# Nanobody variants against a SnoaL-like domain protein

A tryptophan, on a strand it shares with a histidine and a proline, marks the site examined here on a bacterial SnoaL-like domain protein. The binder is a 123-residue nanobody. All structures are computed, and the effect of each edit is inferred from the modelled interface rather than measured.

Target sequence: MNDSDRKQIETLYGRMYKALIEKDSAVLDEVYADNFVLVHMTGLHQSKPVYIRAIMDGTLNYYKAEVQQLDCQVKDSEATFVGRSRVEAAVFGGGRHTWPLQLSFRLRKENGEWKFVHAEASTY

Starting nanobody: EVQLVESGGGLVQPGGSLTLSCAASGFTSSSNFMAWYRQAPGKKRELVAYIIAAGRTYYMDSVKGRFTISRDNAKNSVYLQMNSLRAEDTAVYYCAKFVIIYVGGSDTGRYYWGQGTLVTVSS

Predicted complex (target, then binder):
Amino acid sequence: MNDSDRKQIETLYGRMYKALIEKDSAVLDEVYADNFVLVHMTGLHQSKPVYIRAIMDGTLNYYKAEVQQLDCQVKDSEATFVGRSRVEAAVFGGGRHTWPLQLSFRLRKENGEWKFVHAEASTY
Amino acid sequence: EVQLVESGGGLVQPGGSLTLSCAASGFTSSSNFMAWYRQAPGKKRELVAYIIAAGRTYYMDSVKGRFTISRDNAKNSVYLQMNSLRAEDTAVYYCAKFVIIYVGGSDTGRYYWGQGTLVTVSS
Repeated sequence: MNDSDRKQIETLYGRMYKALIEKDSAVLDEVYADNFVLVHMTGLHQSKPVYIRAIMDGTLNYYKAEVQQLDCQVKDSEATFVGRSRVEAAVFGGGRHTWPLQLSFRLRKENGEWKFVHAEASTY
Repeated sequence: EVQLVESGGGLVQPGGSLTLSCAASGFTSSSNFMAWYRQAPGKKRELVAYIIAAGRTYYMDSVKGRFTISRDNAKNSVYLQMNSLRAEDTAVYYCAKFVIIYVGGSDTGRYYWGQGTLVTVSS
């Protein structure tokens, strides 16, 4: 059943970027588990409410995302997922430019739905 | 109390080289993240390159292969070696340091900026 789970997780990744770009807090709330943490490449740890607020208040701005490479490993109700995308963003007062952004995720299936529980950001 | 001081800017001909330096002082902890930004007249500030403590680097597309960022953690310094300079590289170059501020169960952060050093590329 890993092929169906893999496709669901890939869809979730795309849905996440669409929500980041559109600043859709309802979708962001759905894709991230309540205990979600993002570790920024600077070492900054952001909890789910902090991260979503940073998106909504303009600290983090996303304009475009183009998927380049995906890697997904599913085991039972847990998964790891590495997404490499070209992401146009302006963050923390920096200029707008395209990042080769890698997000290394851990996911868990909760009540039949996959959710991101942890992410580490880096460049590839 | 805390300072970032850039140096090494100046006038150089196209095709020339410059090394920019940035010395950080007064910080109580080292940062994982140090960067160079630049701002040309009438344009927005843009990220040129960054380096993290593990040595990983990033470069904007227009400077890849020409610029090299490096750091010396013992001196709390970051450097930008700029080769094959072009007129479009003319800008004020700013050093930046991202400092993590730990606040009860969740982190936040703050950029600190130097005052800039002017690089002019002109024949």

Numbering is sequential along each chain and follows no antibody scheme. All edits are on the binder, and each variant is built from and compared with the best design so far, called the parent sequence.

## Ile100 to Trp and Asp107 to Leu

In CDR3, Ile100 rests against target Gly43 and Leu44, and Asp107 against target His45. With Trp and Leu in their places, predicted binding is down relative to the parent sequence. The variant cannot be placed reliably on the target. Trp may be too bulky here, but the edits are not tested separately.

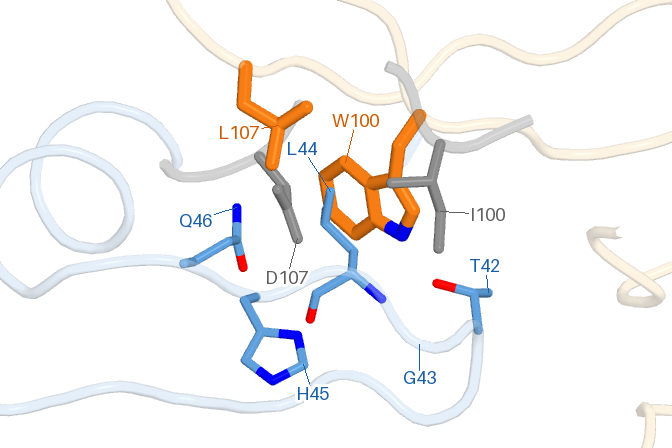
Ile100 to Trp and Asp107 to Leu, laid onto the parent pose near target Gly43, Leu44 and His45, with old side chains gray, new ones orange and target residues blue. Only one of the repeated predictions is pictured each time, with dashes for its possible hydrogen bonds; only those that persist from model to model count as bonds in the text.

## Ser106 to Ala and Gly109 to Ile

Ser106 and Gly109 of CDR3 only graze target Val50 and Leu44, respectively. The variant seems, in the prediction, to bind less strongly than the parent sequence. No dependable pose emerges, so contacts cannot explain this, although a branched residue in place of glycine could restrict the loop.

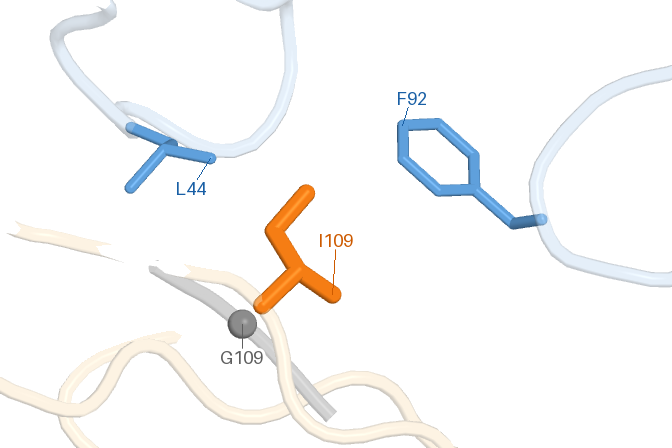
Gly109 to Ile, with target Leu44 and Phe92.

## Tyr50 to Phe and Phe98 to Met

Tyr50 of CDR2 lies against target Met41, Trp99 and Thr123 and hydrogen-bonds to the last. Phe98 of CDR3 meets target Thr42, Leu44 and Phe92. The edits reduce predicted target engagement relative to the parent sequence. The geometry is uncertain, but losing either the hydroxyl at position 50 or the ring at position 98 could be responsible.

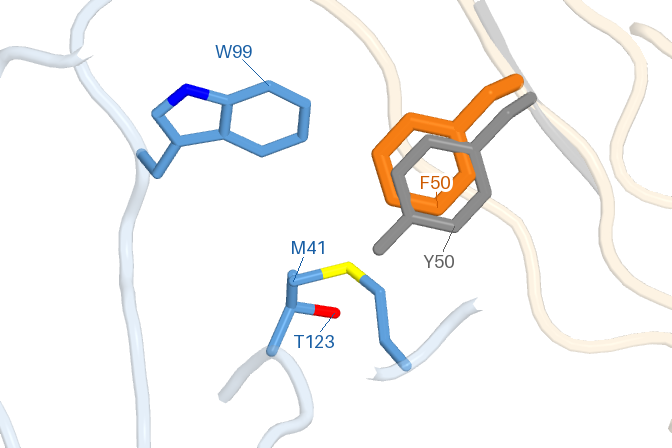
Tyr50 to Phe, with target Met41, Trp99 and Thr123.

## Asn32 to Ser and Phe98 to Arg

Asn32 of CDR1 brushes target Met41, Thr42 and Gly43, while binder Phe98 sits against target Thr42, Leu44 and Phe92. Next to the parent sequence, this variant is predicted to bind worse. Its placement is unresolved. A charged arginine plausibly suits this largely nonpolar patch poorly.

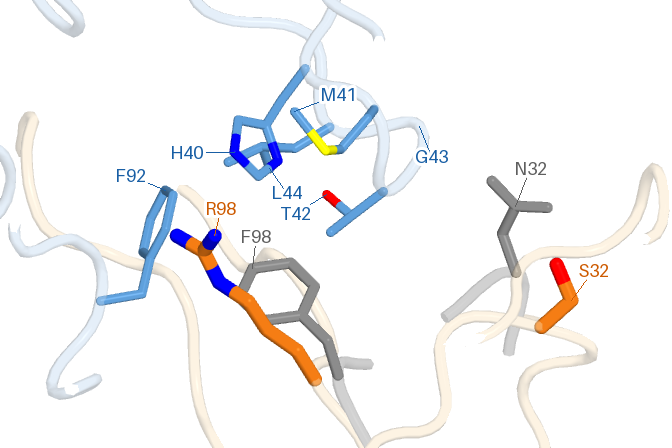
Phe98 to Arg and Asn32 to Ser, laid onto the parent pose near target Met41, Thr42, Gly43, Leu44 and Phe92.

## Ile52 to Asn and Ser106 to Asp

Ile52 of CDR2 makes marginal contact with target Met41, as binder Ser106 does with target Val50. With Asn and Asp there, predicted binding is up, and the variant becomes the parent sequence. Asn52 remains peripheral, whereas Asp106 settles against Val50. This closer fit to the target helix may help, as may a polar residue at position 52.

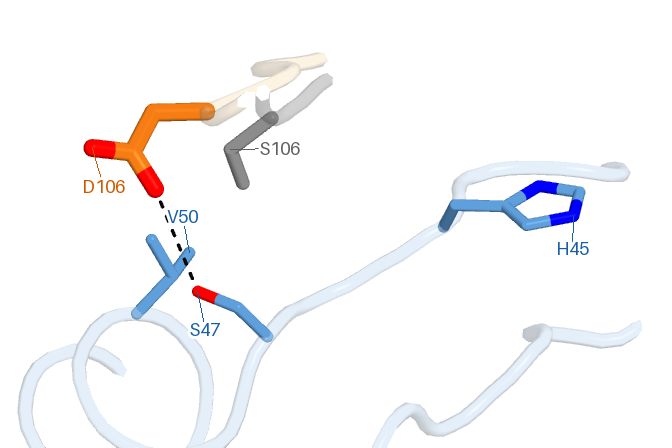
Ser106 to Asp, with target His45, Ser47 and Val50.

## Tyr50 to Ser and Thr108 to Leu

Binder Tyr50 spans target Met41, Trp99 and Thr123, while Thr108 of CDR3 skims target Leu44. The variant is expected to bind less strongly than the parent sequence. Ser50 holds no stable contact, and Leu108 still only skims Leu44. Serine is probably too short to replace the ring or deliver its hydroxyl to Thr123.

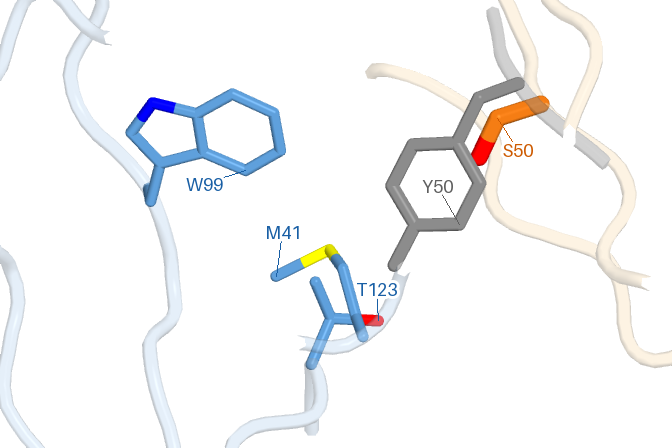
Tyr50 to Ser, with target Met41, Trp99 and Thr123.

## Tyr50 to Leu and Ile100 to Pro

These edits replace the tyrosine facing target Met41, Trp99 and Thr123 and the isoleucine facing target Gly43 and Leu44. Modelled engagement is reduced relative to the parent sequence. Leu50 retains only Trp99, and Pro100 scarcely reaches Leu44. Binder Asp107 gains contact with Leu44 and a backbone hydrogen bond to target Gln46, apparently too little to compensate.

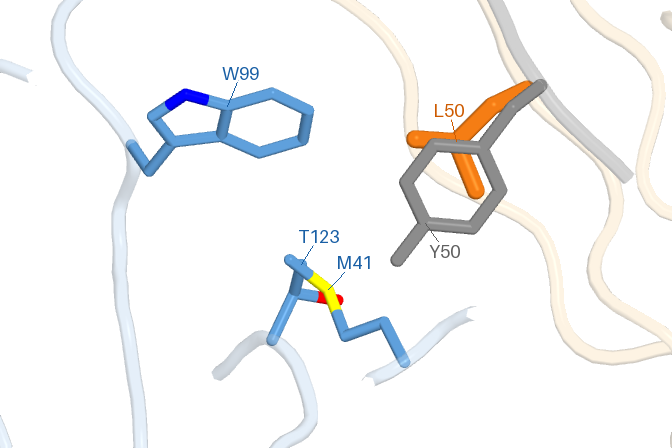
Tyr50 to Leu, with target Met41, Trp99 and Thr123.

## Asn52 to Lys and Tyr111 to Trp

Binder Asn52 lightly touches target Met41, and Tyr111 of CDR3 leans on target Phe92. Next to the parent sequence, the variant is predicted to bind worse. Yet Lys52 lies against Met41 and Trp111 against Phe92, each hydrogen-bonding to its partner's backbone. These richer contacts do not explain the result.

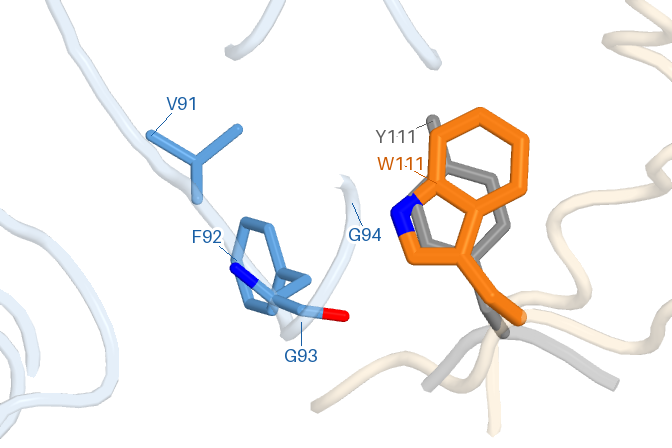
Tyr111 to Trp, with target Val91, Phe92, Gly93 and Gly94.

## Phe33 to Thr and Thr108 to Ala

Phe33 of CDR1 covers the target loop residues Met41 and Thr42, while binder Thr108 is at the fringe of target Leu44. With Thr and Ala substituted, predicted binding is far below that of the parent sequence. No reliable complex is obtained. Loss of the ring is the likelier cause, since Thr108 has little contact to lose.

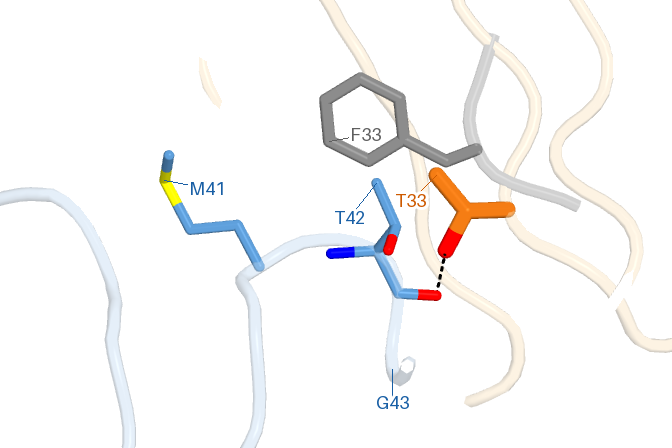
Phe33 to Thr, with target Met41, Thr42 and Gly43.

## Phe33 to Thr and Ile100 to Thr

Binder Phe33 and Ile100 together cover the target stretch from Met41 to Leu44. The variant is predicted to bind much less strongly than the parent sequence, and its pose is undetermined. Both edits remove nonpolar surface. A second large drop with Thr33 points to that position, though without isolating it.

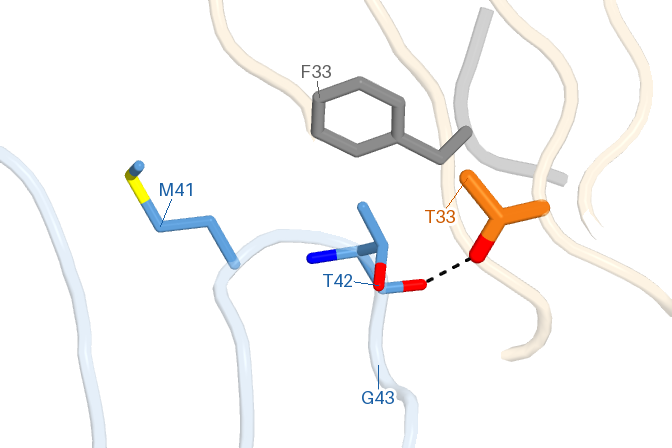
Phe33 to Thr in this variant, with target Met41, Thr42 and Gly43.

## Tyr58 to Lys and Asp106 to Ile

Tyr58 of CDR2 contacts target His97, Pro100 and Thr123 and hydrogen-bonds to His97, while binder Asp106 adjoins target Val50. Computed engagement is comparable to that of the parent sequence, which is retained. Lys58 only grazes target Ser122 and Thr123, and Ile106 stays against Val50.

The pose also shifts. Binder Leu47 leaves target His97, binder Ile100 leaves target Gly43, and a hydrogen bond joins the backbones of binder Tyr111 and target Phe92. This rearrangement may offset the missing tyrosine.

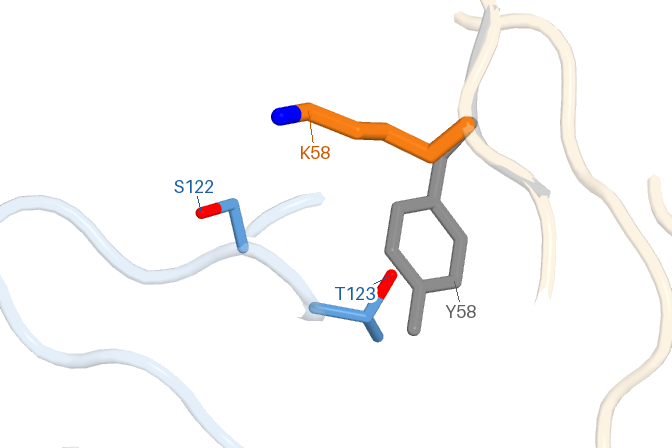
Tyr58 to Lys, with the old binder laid onto the new pose near target Ser122 and Thr123.

## Phe33 to Pro and Asp106 to Ala

Binder Phe33 rests on target Met41 and Thr42, and binder Asp106 on target Val50. Next to the parent sequence, the variant is predicted to bind far worse. Its contacts cannot be assigned with confidence. Proline removes the aromatic ring and may distort CDR1, and the shorter Ala106 could add to the loss.

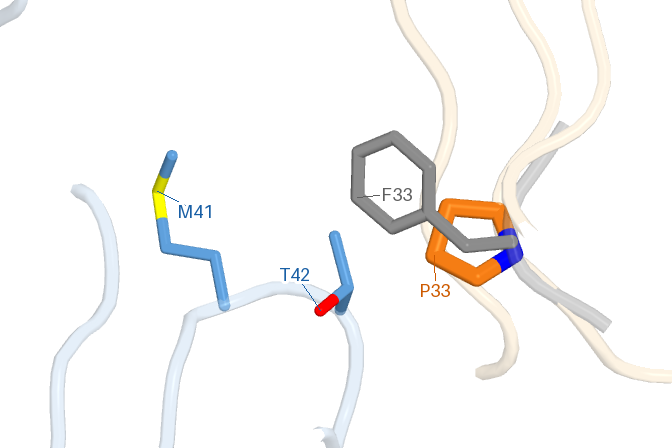
Phe33 to Pro, with target Met41 and Thr42.

## Tyr50 to Trp and Gly109 to Val

Binder Tyr50 sits among target Met41, Trp99 and Thr123, and binder Gly109 brushes target Leu44 and Phe92. With both enlarged, predicted binding is sharply down from the parent sequence. No trustworthy pose results. Trp lacks the hydroxyl and may not fit, while valine, like isoleucine earlier, may crowd or strain CDR3.

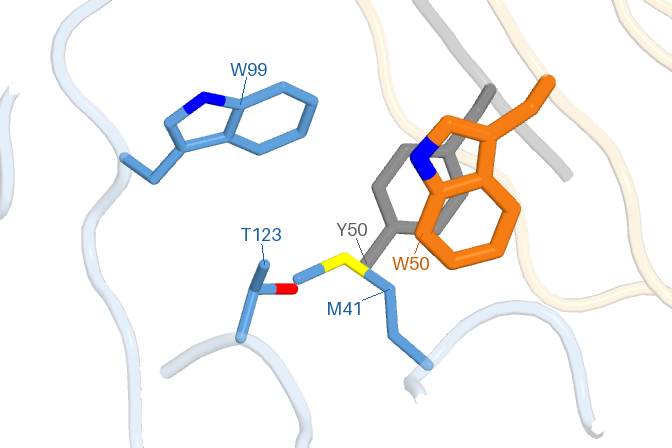
Tyr50 to Trp, with target Met41, Trp99 and Thr123.

## Asp107 to Pro and Tyr111 to Asn

In the parent sequence, Asp107 makes only faint contact with target Leu44, His45 and Val50, and Tyr111 lies on target Phe92. The variant is expected to bind more strongly, and both edits are carried forward. Pro107 fits against Val50, and its backbone hydrogen-bonds to target Gln46. Asn111 hardly reaches target Val91, Phe92 and Gly94, and binder Ile100 loses target Gly43. The contacts suggest that proline helps, perhaps by steadying the loop, but its effect is not isolated.

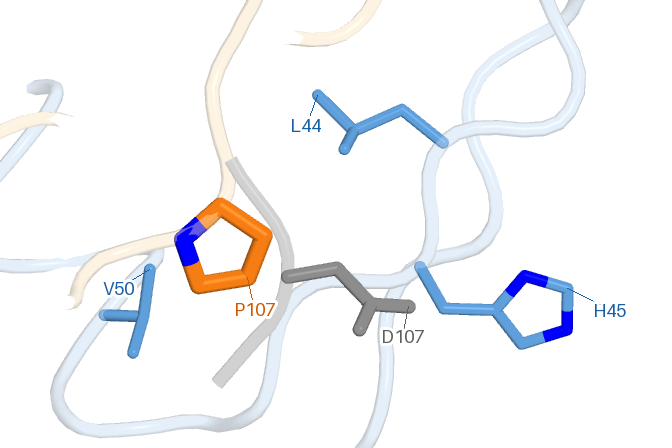
Asp107 to Pro, with target Leu44, His45 and Val50.

## Ala53 to Ser and Asn111 to Tyr

Ala53 of CDR2 has no consistent target contact, and binder Asn111 sits loosely beside target Val91, Phe92 and Gly94. Predicted engagement improves relative to the parent sequence, and both edits are kept. Ser53 likewise lacks a stable partner, while the restored Tyr111 lies across Phe92 and Gly94. Renewed aromatic packing is a plausible reason, though Ser53 could act indirectly.

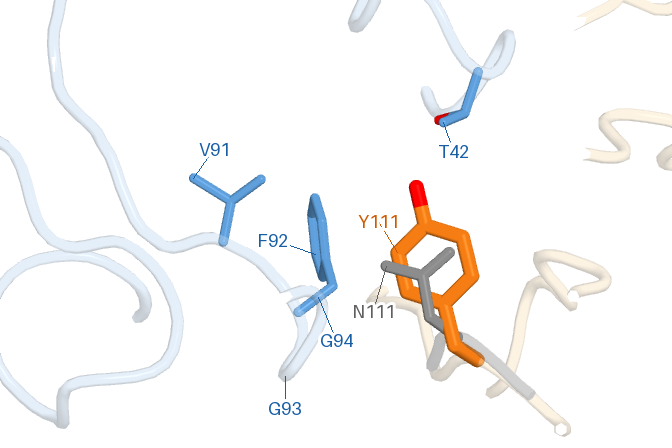
Asn111 to Tyr, with target Thr42, Val91, Phe92, Gly93 and Gly94.

## What the predictions favor

The top-ranked design carries Ile52 to Asn, Ala53 to Ser, Ser106 to Asp and Asp107 to Pro. It is predicted to bind far better than the start, and its interface is modelled with confidence.

Final sequence: EVQLVESGGGLVQPGGSLTLSCAASGFTSSSNFMAWYRQAPGKKRELVAYINSAGRTYYMDSVKGRFTISRDNAKNSVYLQMNSLRAEDTAVYYCAKFVIIYVGGDPTGRYYWGQGTLVTVSS

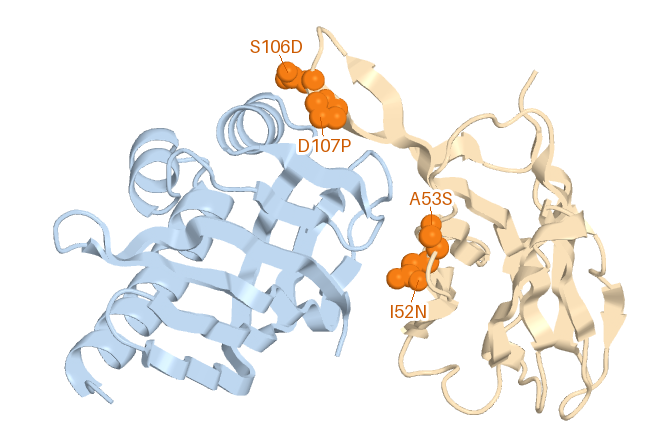
The final complex, with the target pale blue, the binder pale orange and side chains that differ from the start as orange spheres.

The predictions favor a largely aromatic binder surface. Phe33 covers target Met41 and Thr42, and Tyr50 offers a ring to target Met41 and Trp99 and a hydrogen bond to target Thr123. Phe98 meets target Thr42, Leu44 and Phe92, supported by the nonpolar Ile100 on Leu44 and by Tyr111 on target Phe92 and Gly94.

In the binder framework, Leu47 contacts target His97 and Trp99, and Tyr37 hydrogen-bonds to the backbone of target Gly94. Binder Tyr58 lies along target His97, Trp99, Pro100 and Thr123 and hydrogen-bonds to His97, although one variant without it ranks about as well.

Beside the target helix, the favored binder pair is an acidic Asp106, forming a salt bridge with target Arg53, and a rigid Pro107, whose backbone hydrogen-bonds to target Gln46. Both rest against target Val50.

The predictions disfavor variants that remove the ring at binder position 33 or 98, replace Tyr50 even with another aromatic, exchange Ile100 for Trp, Pro or Thr, or put a branched side chain in place of Gly109. Added hydrogen bonds alone do not ensure a better rank. Because every variant combines two edits, these preferences remain inferences, best supported where several variants agree.